# Redesigning a nanobody against archaeal ribosomal protein uS8

The target was small ribosomal subunit protein uS8 from Archaea: MQFDPLSDAFVRIFNAEQAGHYEVTVSPASKLLGNMLSIMQVSGYVGEYQQVEDGRGGSFRVELIGAINRCGVIKPRHSVRRTDFDKWESRYLPAQDFGLLILTTNQGIMNHHDAKKERVGGRLLAYIF

The starting nanobody, numbered sequentially along its chain, was: QVQLQESGGGLVQPGGSLRLSCAASGRISSNDVMSWFRQAPGKEREFVAVAGRRGGISFYADSVQGRFTVSRDDAKNTVYLQMNSLKPEDTAVYYCAISVPNDDNELKKYWGQGTQVTVSS

Here is the predicted structure of the unmutated complex.
Amino acid sequence: MQFDPLSDAFVRIFNAEQAGHYEVTVSPASKLLGNMLSIMQVSGYVGEYQQVEDGRGGSFRVELIGAINRCGVIKPRHSVRRTDFDKWESRYLPAQDFGLLILTTNQGIMNHHDAKKERVGGRLLAYIF
Amino acid sequence: QVQLQESGGGLVQPGGSLRLSCAASGRISSNDVMSWFRQAPGKEREFVAVAGRRGGISFYADSVQGRFTVSRDDAKNTVYLQMNSLKPEDTAVYYCAISVPNDDNELKKYWGQGTQVTVSS
């Protein structure tokens, strides 16, 4: 049984940030991982990233900017009702306005602030703060 | 178990400065986030600041941005809050907190006993 590639990618990102590196390469370059990196970039947690060819499924090279205190995947992918975000924020984030939950919804992958605005629930994928 | 001890509170005039300290002991990692909250009489406890770990970014509530500075000494497991340009509305009990993840990455928050800050003439 293989481990979750998303979990492996987040561990690599966290370890590289913790070690003070300026970049990290994560693979494989899935659409899911790409969408999550886009959210992290827009929210200011990572810098530029680009897909690079490695002769297999591709990789993402991700610029690290020192903005990540901690990140990881959430297991299991808890169902979140559109009215229950405060509960999940307090469980995974140090403060209500600090950090992001990333979730999959029927309208796509988004952070919990956007999910609140769109009034949608979904399943939790990851946290970052 | 984690124990937190705040110090440095007191009475200060408007425009003055104070420096709060919070020492943490017990099972603690340098990756555990340390933060400051405050509670004024008759109000709910509110977020003030979170100290980024080494290499991380600190974050502040809008009401204190530009006036307060948080810092962390990981060797001493101590977080500091430098409070400048203090205003009467900063009067509160200030609490230190540390957020410690469990095996499922859920955070358990530990609180100190608090230290009183009073800003008045």

All structures and outcomes here were computed, and none was checked by experiment.

## 1. Ser99Gln and Lys109Asn

Ser99Gln with Lys109Asn was predicted to impair binding severely. In CDR3, Lys109 had hydrogen-bonded to the backbone of target Pro94. Asn109 made no lasting contact, and Gln99 bonded to that backbone instead. This apparently could not offset losses elsewhere, including binder Val33's contact with Pro94.

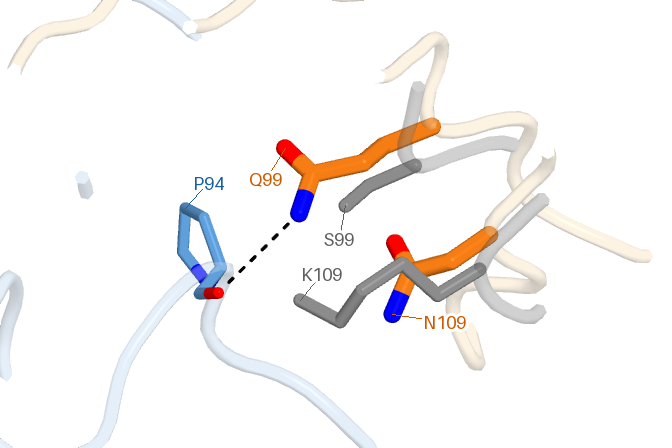
Ser99Gln and Lys109Asn beside target Pro94, with old side chains gray, new ones orange and target residues blue. Throughout, dashed lines are the polar contacts of just the one model drawn; the text goes by what most predictions agree on, which may be fewer bonds.

## 2. Asn31Pro and Glu106Asp

Asn31Pro plus Glu106Asp was expected to hurt badly. In CDR1, proline gave up Asn31's hydrogen bond to target Gln18 and its contact with Phe14. The shorter Asp106 gained a salt bridge to target Arg91 but no longer reached neighbouring Tyr92.

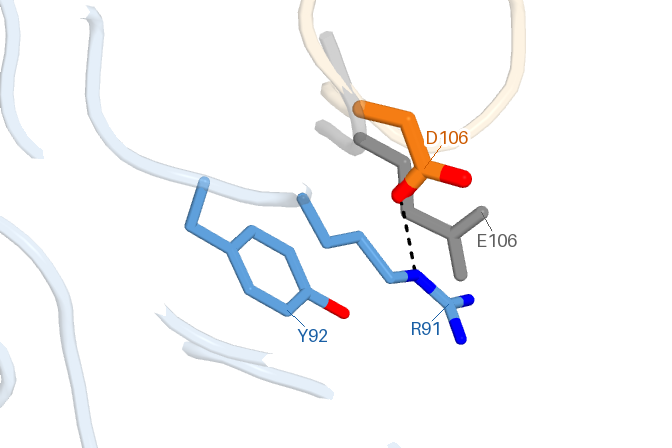
Glu106Asp with target Arg91 and Tyr92.

## 3. Val33Met, Asn105Ile and Leu107Met

The variant carrying Val33Met, Asn105Ile and Leu107Met was far inferior by the score. It could not be placed reliably on the target. In the parent, Val33 and Leu107 both rested against target Pro94 and Phe129, while Asn105 met target Tyr127. Longer, flexible methionines may have fitted that shared hydrophobic patch poorly.

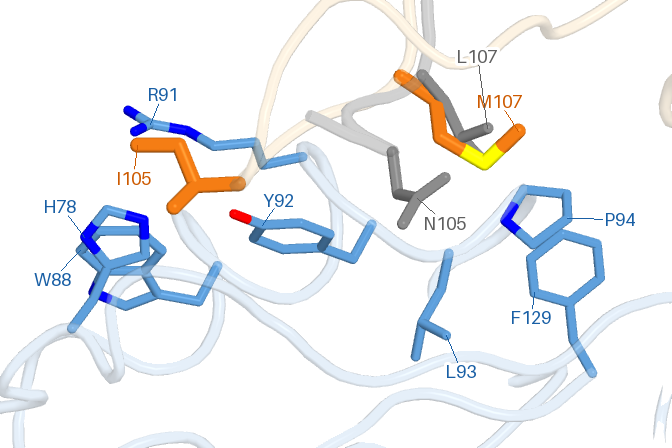
Leu107Met and Asn105Ile overlaid on the parent's pose, near target Tyr92, Pro94 and Phe129.

## 4. Arg53His and Leu107Val

Combining Arg53His and Leu107Val was predicted to impair binding. Both kept their backbone hydrogen bonds, to target Asn69 and Arg91 respectively, but the shorter side chains reached less far. His53 in CDR2 lost target Gln18, and Val107 retained target Tyr92 while letting go of Leu93, Pro94 and Phe129.

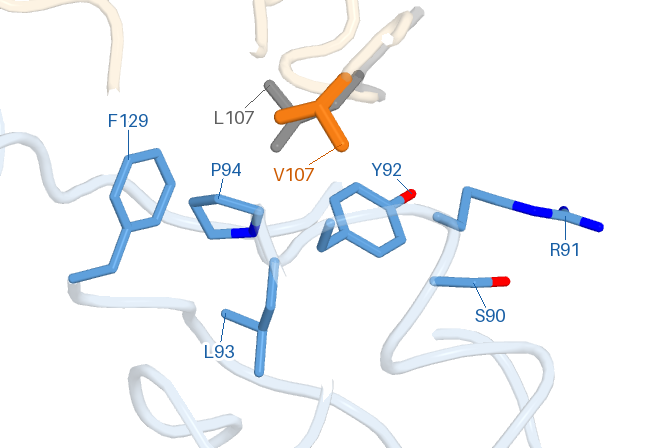
Leu107Val among target Arg91, Tyr92, Leu93, Pro94 and Phe129.

## 5. Pro101Asp, Leu107Lys and Lys109Val

Three CDR3 replacements, Pro101Asp, Leu107Lys and Lys109Val, were expected to hurt greatly. No trustworthy binding mode emerged. Judging from the parent, lysine would put a charge into Leu107's hydrophobic site, and valine could not supply Lys109's hydrogen bond. Aspartate also displaced the proline ring that had lain against target Arg70.

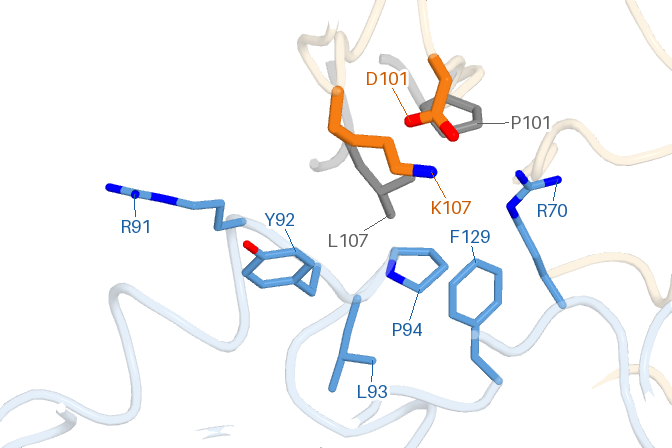
Leu107Lys and Pro101Asp on the parent's pose, with target Arg70, Tyr92, Pro94 and Phe129.

## 6. Gly56Ala and Ser99Asp

Gly56Ala with Ser99Asp was predicted to improve binding, and this variant succeeded the starting design as the parent. In CDR2, Gly56 had only grazed target Gly66, whereas Ala56 formed a backbone-to-backbone hydrogen bond with it and leaned on Ala67. Binder Ile57 also gained target Tyr45 and Phe98. Asp99 simply kept serine's contact with target Pro94. Alanine may have steadied the loop, though neither replacement was tried alone.

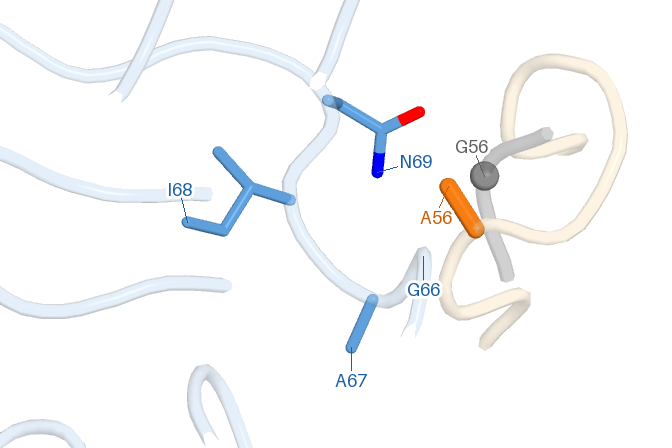
Gly56Ala alongside target Gly66, Ala67, Ile68 and Asn69.

## 7. Ser58Thr and Asn105Gly

Adding Ser58Thr and Asn105Gly gave a variant superior by the score, and both were carried forward. The contacts did not explain why. Binder position 58 had no persistent partner before or after, and Gly105 surrendered asparagine's hydrogen bond to target Tyr127, merely skimming the surface.

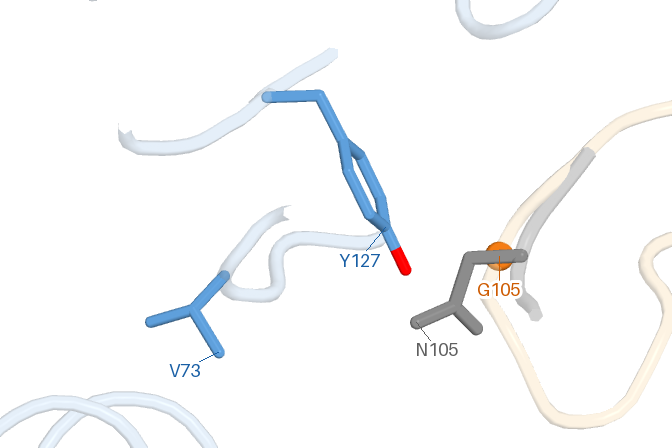
Asn105Gly near target Val73 and Tyr127.

## 8. Phe59His and Pro101Leu

Phe59His together with Pro101Leu was expected to hurt substantially. In CDR2, Phe59 had spanned target Asp97 and Phe98, but the smaller, more polar histidine kept only Phe98. Leu101 still met target Arg70, though without proline's backbone restraint. Those changes may have outweighed new salt bridges elsewhere, including one from binder Asp32 to Arg70.

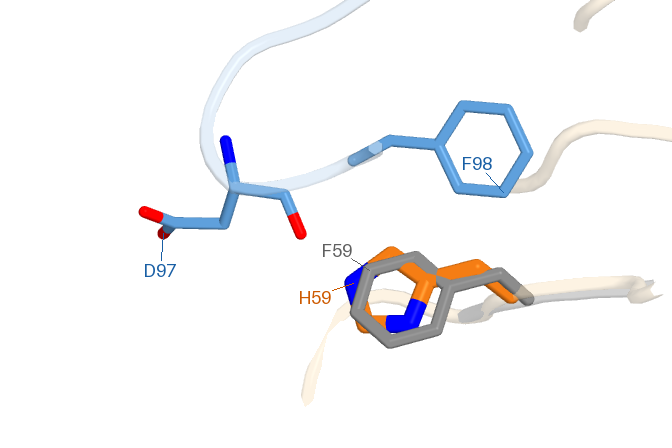
Phe59His facing target Asp97 and Phe98.

## 9. Asn31Tyr and Val33Trp

Two CDR1 replacements, Asn31Tyr and Val33Trp, were predicted to impair binding sharply. Yet Tyr31 lay against target Phe14 and Gln18, where asparagine had by now only brushed Gln18, and Trp33 added target Phe98 to valine's partners. The extra contacts left the outcome unexplained, although the bulky rings may have strained the fit.

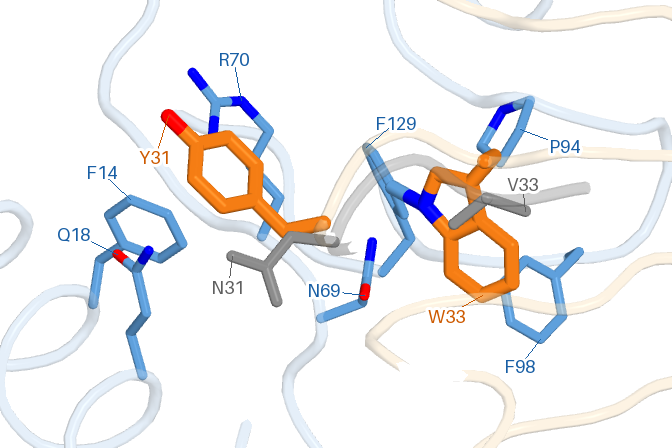
Val33Trp and Asn31Tyr with target Phe14, Gln18, Pro94, Phe98 and Phe129.

## 10. Val33Pro and Asp104Glu

With Val33Pro and Asp104Glu, the design was inferior by the score. Pro33 held on to target Pro94 and Phe129 but lost valine's contact with Asn69. Binder position 104 was peripheral with either acid, so the CDR1 change seemed the likelier cause.

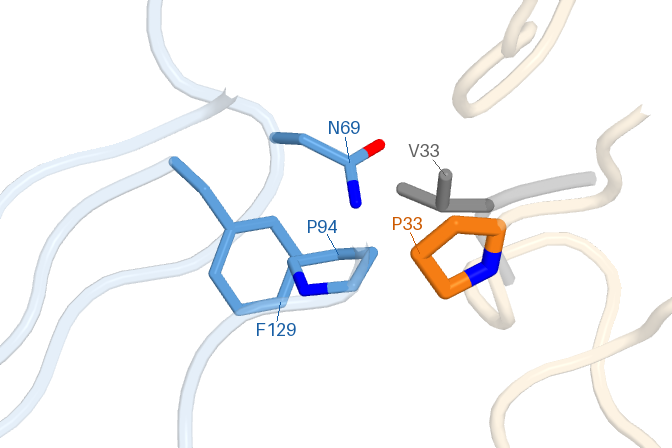
Val33Pro against target Asn69, Pro94 and Phe129.

## 11. Asp99Ile, Gly105Leu and Glu106Lys

Asp99Ile, Gly105Leu and Glu106Lys were expected to hurt severely. The modelled complex was too uncertain to read. The parent's Glu106 had sat against target Arg91 and Tyr92, so lysine might have been repelled by the arginine. Ile99 near target Pro94, or the added bulk of Leu105, could also have disturbed CDR3.

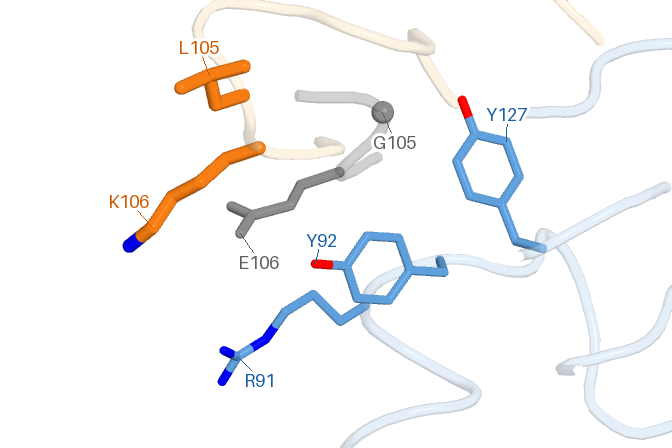
Glu106Lys and Gly105Leu superimposed on the parent's pose, by target Arg91, Tyr92 and Tyr127.

## 12. Gly52Arg and Arg54Ile

The CDR2 pair Gly52Arg and Arg54Ile was markedly inferior by the score. Gly52 had scarcely reached target Asn69, while Arg52 pressed against it and hydrogen-bonded to the Ala67 backbone. Binder position 54 had no steady partner either way. However, binder Ile57 lost target Phe98, suggesting that making room for arginine unsettled nearby packing.

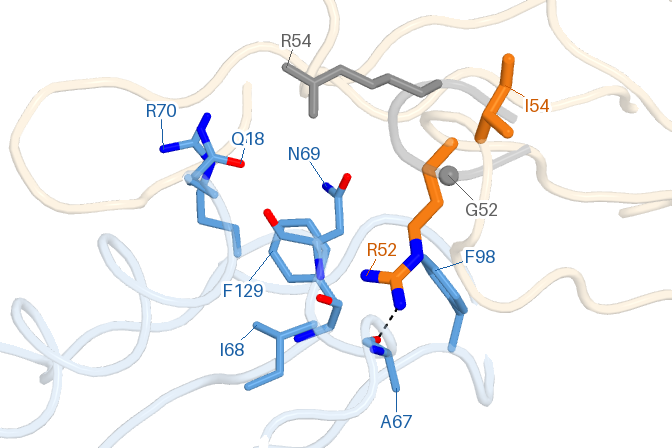
Gly52Arg and Arg54Ile with target Ala67, Asn69 and Phe98.

## 13. Phe59Ile and Lys109Met

Phe59Ile plus Lys109Met was predicted to impair binding greatly. No dependable placement was found. Isoleucine removed the ring that had covered target Asp97 and Phe98, and methionine lacked the amino group with which lysine could bond to the target's Pro94 backbone. Either loss could have mattered.

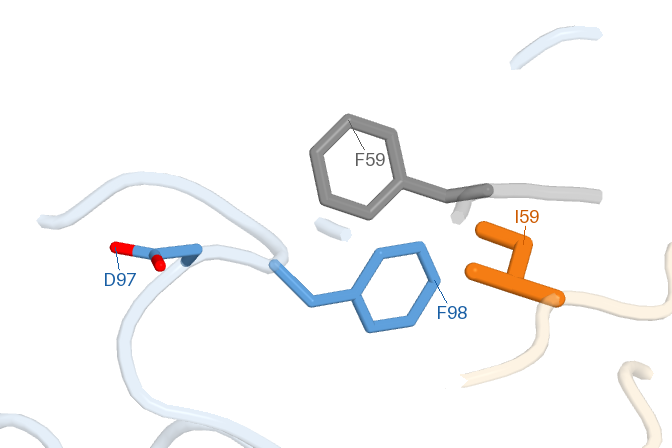
Phe59Ile next to target Asp97 and Phe98.

## 14. Val33Phe, Pro101Lys and Lys109Met

Val33Phe, Pro101Lys and Lys109Met left the design far inferior by the score. Its position on the target was unresolved. In the parent's geometry, phenylalanine might have crowded Val33's site by target Pro94 and Phe129, Lys101 would have faced the like-charged target Arg70, and Lys109's hydrogen bond would again have been missing.

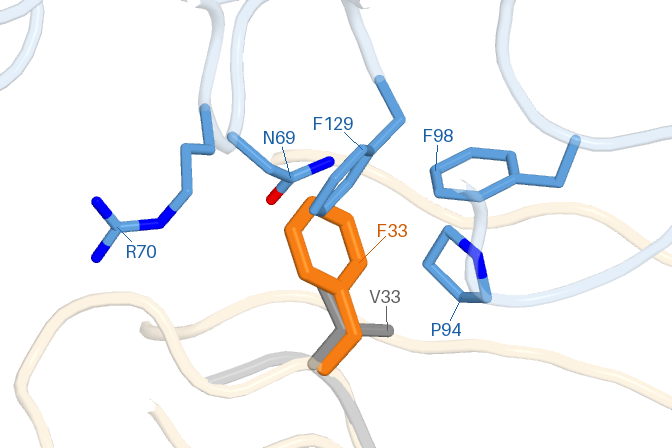
Val33Phe placed on the parent's pose, among target Asn69, Pro94, Phe98 and Phe129.

## 15. Gly52Glu and Ile57Val

Gly52Glu with Ile57Val was expected to hurt considerably. Ile57 had bridged target Ala67 and Phe98, but valine, one carbon smaller, only grazed Ala67. Glu52 reached Phe98 instead, and an acidic side chain was probably a poor substitute for isoleucine against that ring.

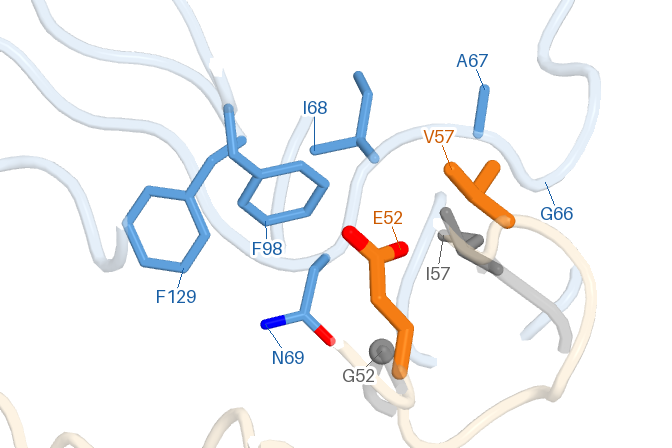
Ile57Val and Gly52Glu near target Ala67, Asn69 and Phe98.

## 16. Asn31Asp, Val50Pro and Glu106Ile

Asn31Asp, Val50Pro and Glu106Ile were expected to help, and all three joined the parent. Asp31 turned a faint contact with target Gln18 into a hydrogen bond. Pro50 kept valine's contact with target Phe98, a ring that binder Phe47 gained and Phe59 released. Ile106 left target Arg91 but stayed on Tyr92, plausibly a good partner for a nonpolar side chain. Binder Asp32 also formed a salt bridge to target Arg70, though it had done so in inferior variants too.

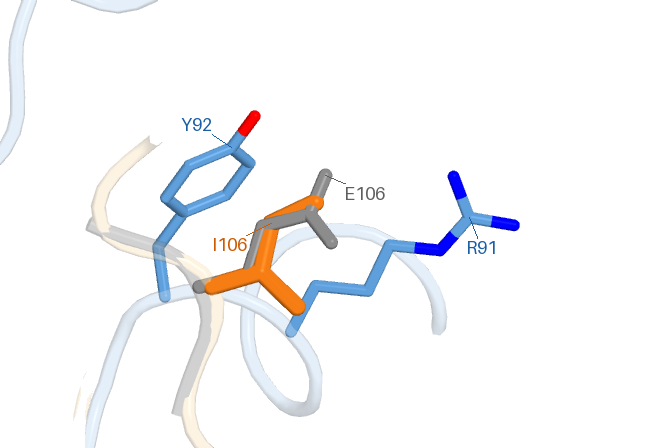
Glu106Ile with target Arg91 and Tyr92.

## 17. Gly52Ser, Gly105Val and Lys109Phe

Gly52Ser, Gly105Val and Lys109Phe were predicted to impair binding severely. The variant yielded no reliable complex. A phenyl ring could not reproduce lysine's hydrogen bond to target Pro94, and replacing both glycines may have restricted the shapes available to CDR2 and CDR3.

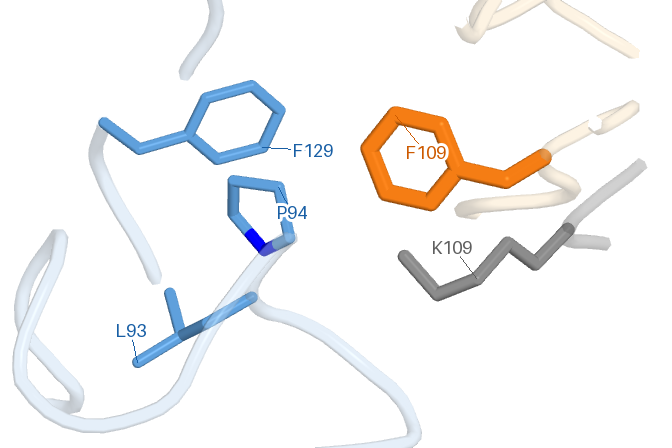
Lys109Phe beside target Leu93, Pro94 and Phe129.

## The final design and what the predictions favored

Variant 16 was the best overall, far superior to the start by the score. It carried Asn31Asp, Val50Pro, Gly56Ala, Ser58Thr, Ser99Asp, Asn105Gly and Glu106Ile.

Its sequence was: QVQLQESGGGLVQPGGSLRLSCAASGRISSDDVMSWFRQAPGKEREFVAPAGRRGAITFYADSVQGRFTVSRDDAKNTVYLQMNSLKPEDTAVYYCAIDVPNDDGILKKYWGQGTQVTVSS

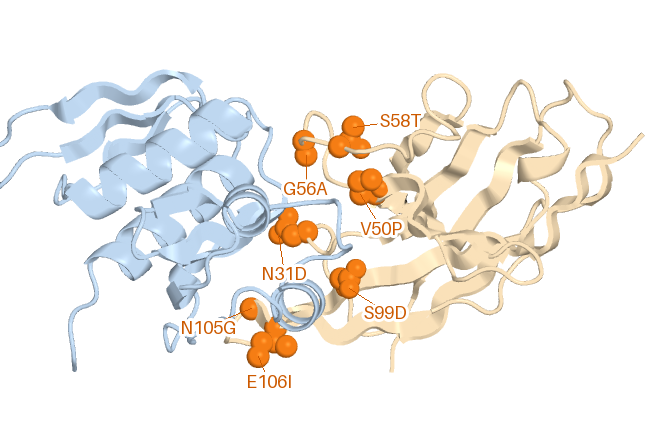
The whole final complex, with the target pale blue, the binder pale orange and side chains that differ from the start as orange spheres.

Because replacements always came in groups, preferences at single positions remained inferences. The predictions favored aliphatic side chains on the target's Pro94 and Phe129 patch, specifically binder Val33 and Leu107, with Lys109 donating a hydrogen bond to the Pro94 backbone. Every variant that altered one of these was inferior. Elsewhere in CDR3, they favored keeping Pro101 on target Arg70 and accepted nonpolar Ile106 on target Tyr92.

In CDR2, they favored backbone hydrogen bonds along target Gly66 to Asn69, made by a long Arg53, a small Ala56 and a hydrophobic Ile57, with aromatic Phe59 against target Asp97. In CDR1, they favored a short polar residue at position 31 to bond with target Gln18.

The changes to avoid were aromatic bulk at binder position 33, a side chain at 52, shorter residues at 57 or 107, and loss of the lysine at 109. Extra contacts and salt bridges did not by themselves improve predicted binding, and the gains came from changes around this preserved core.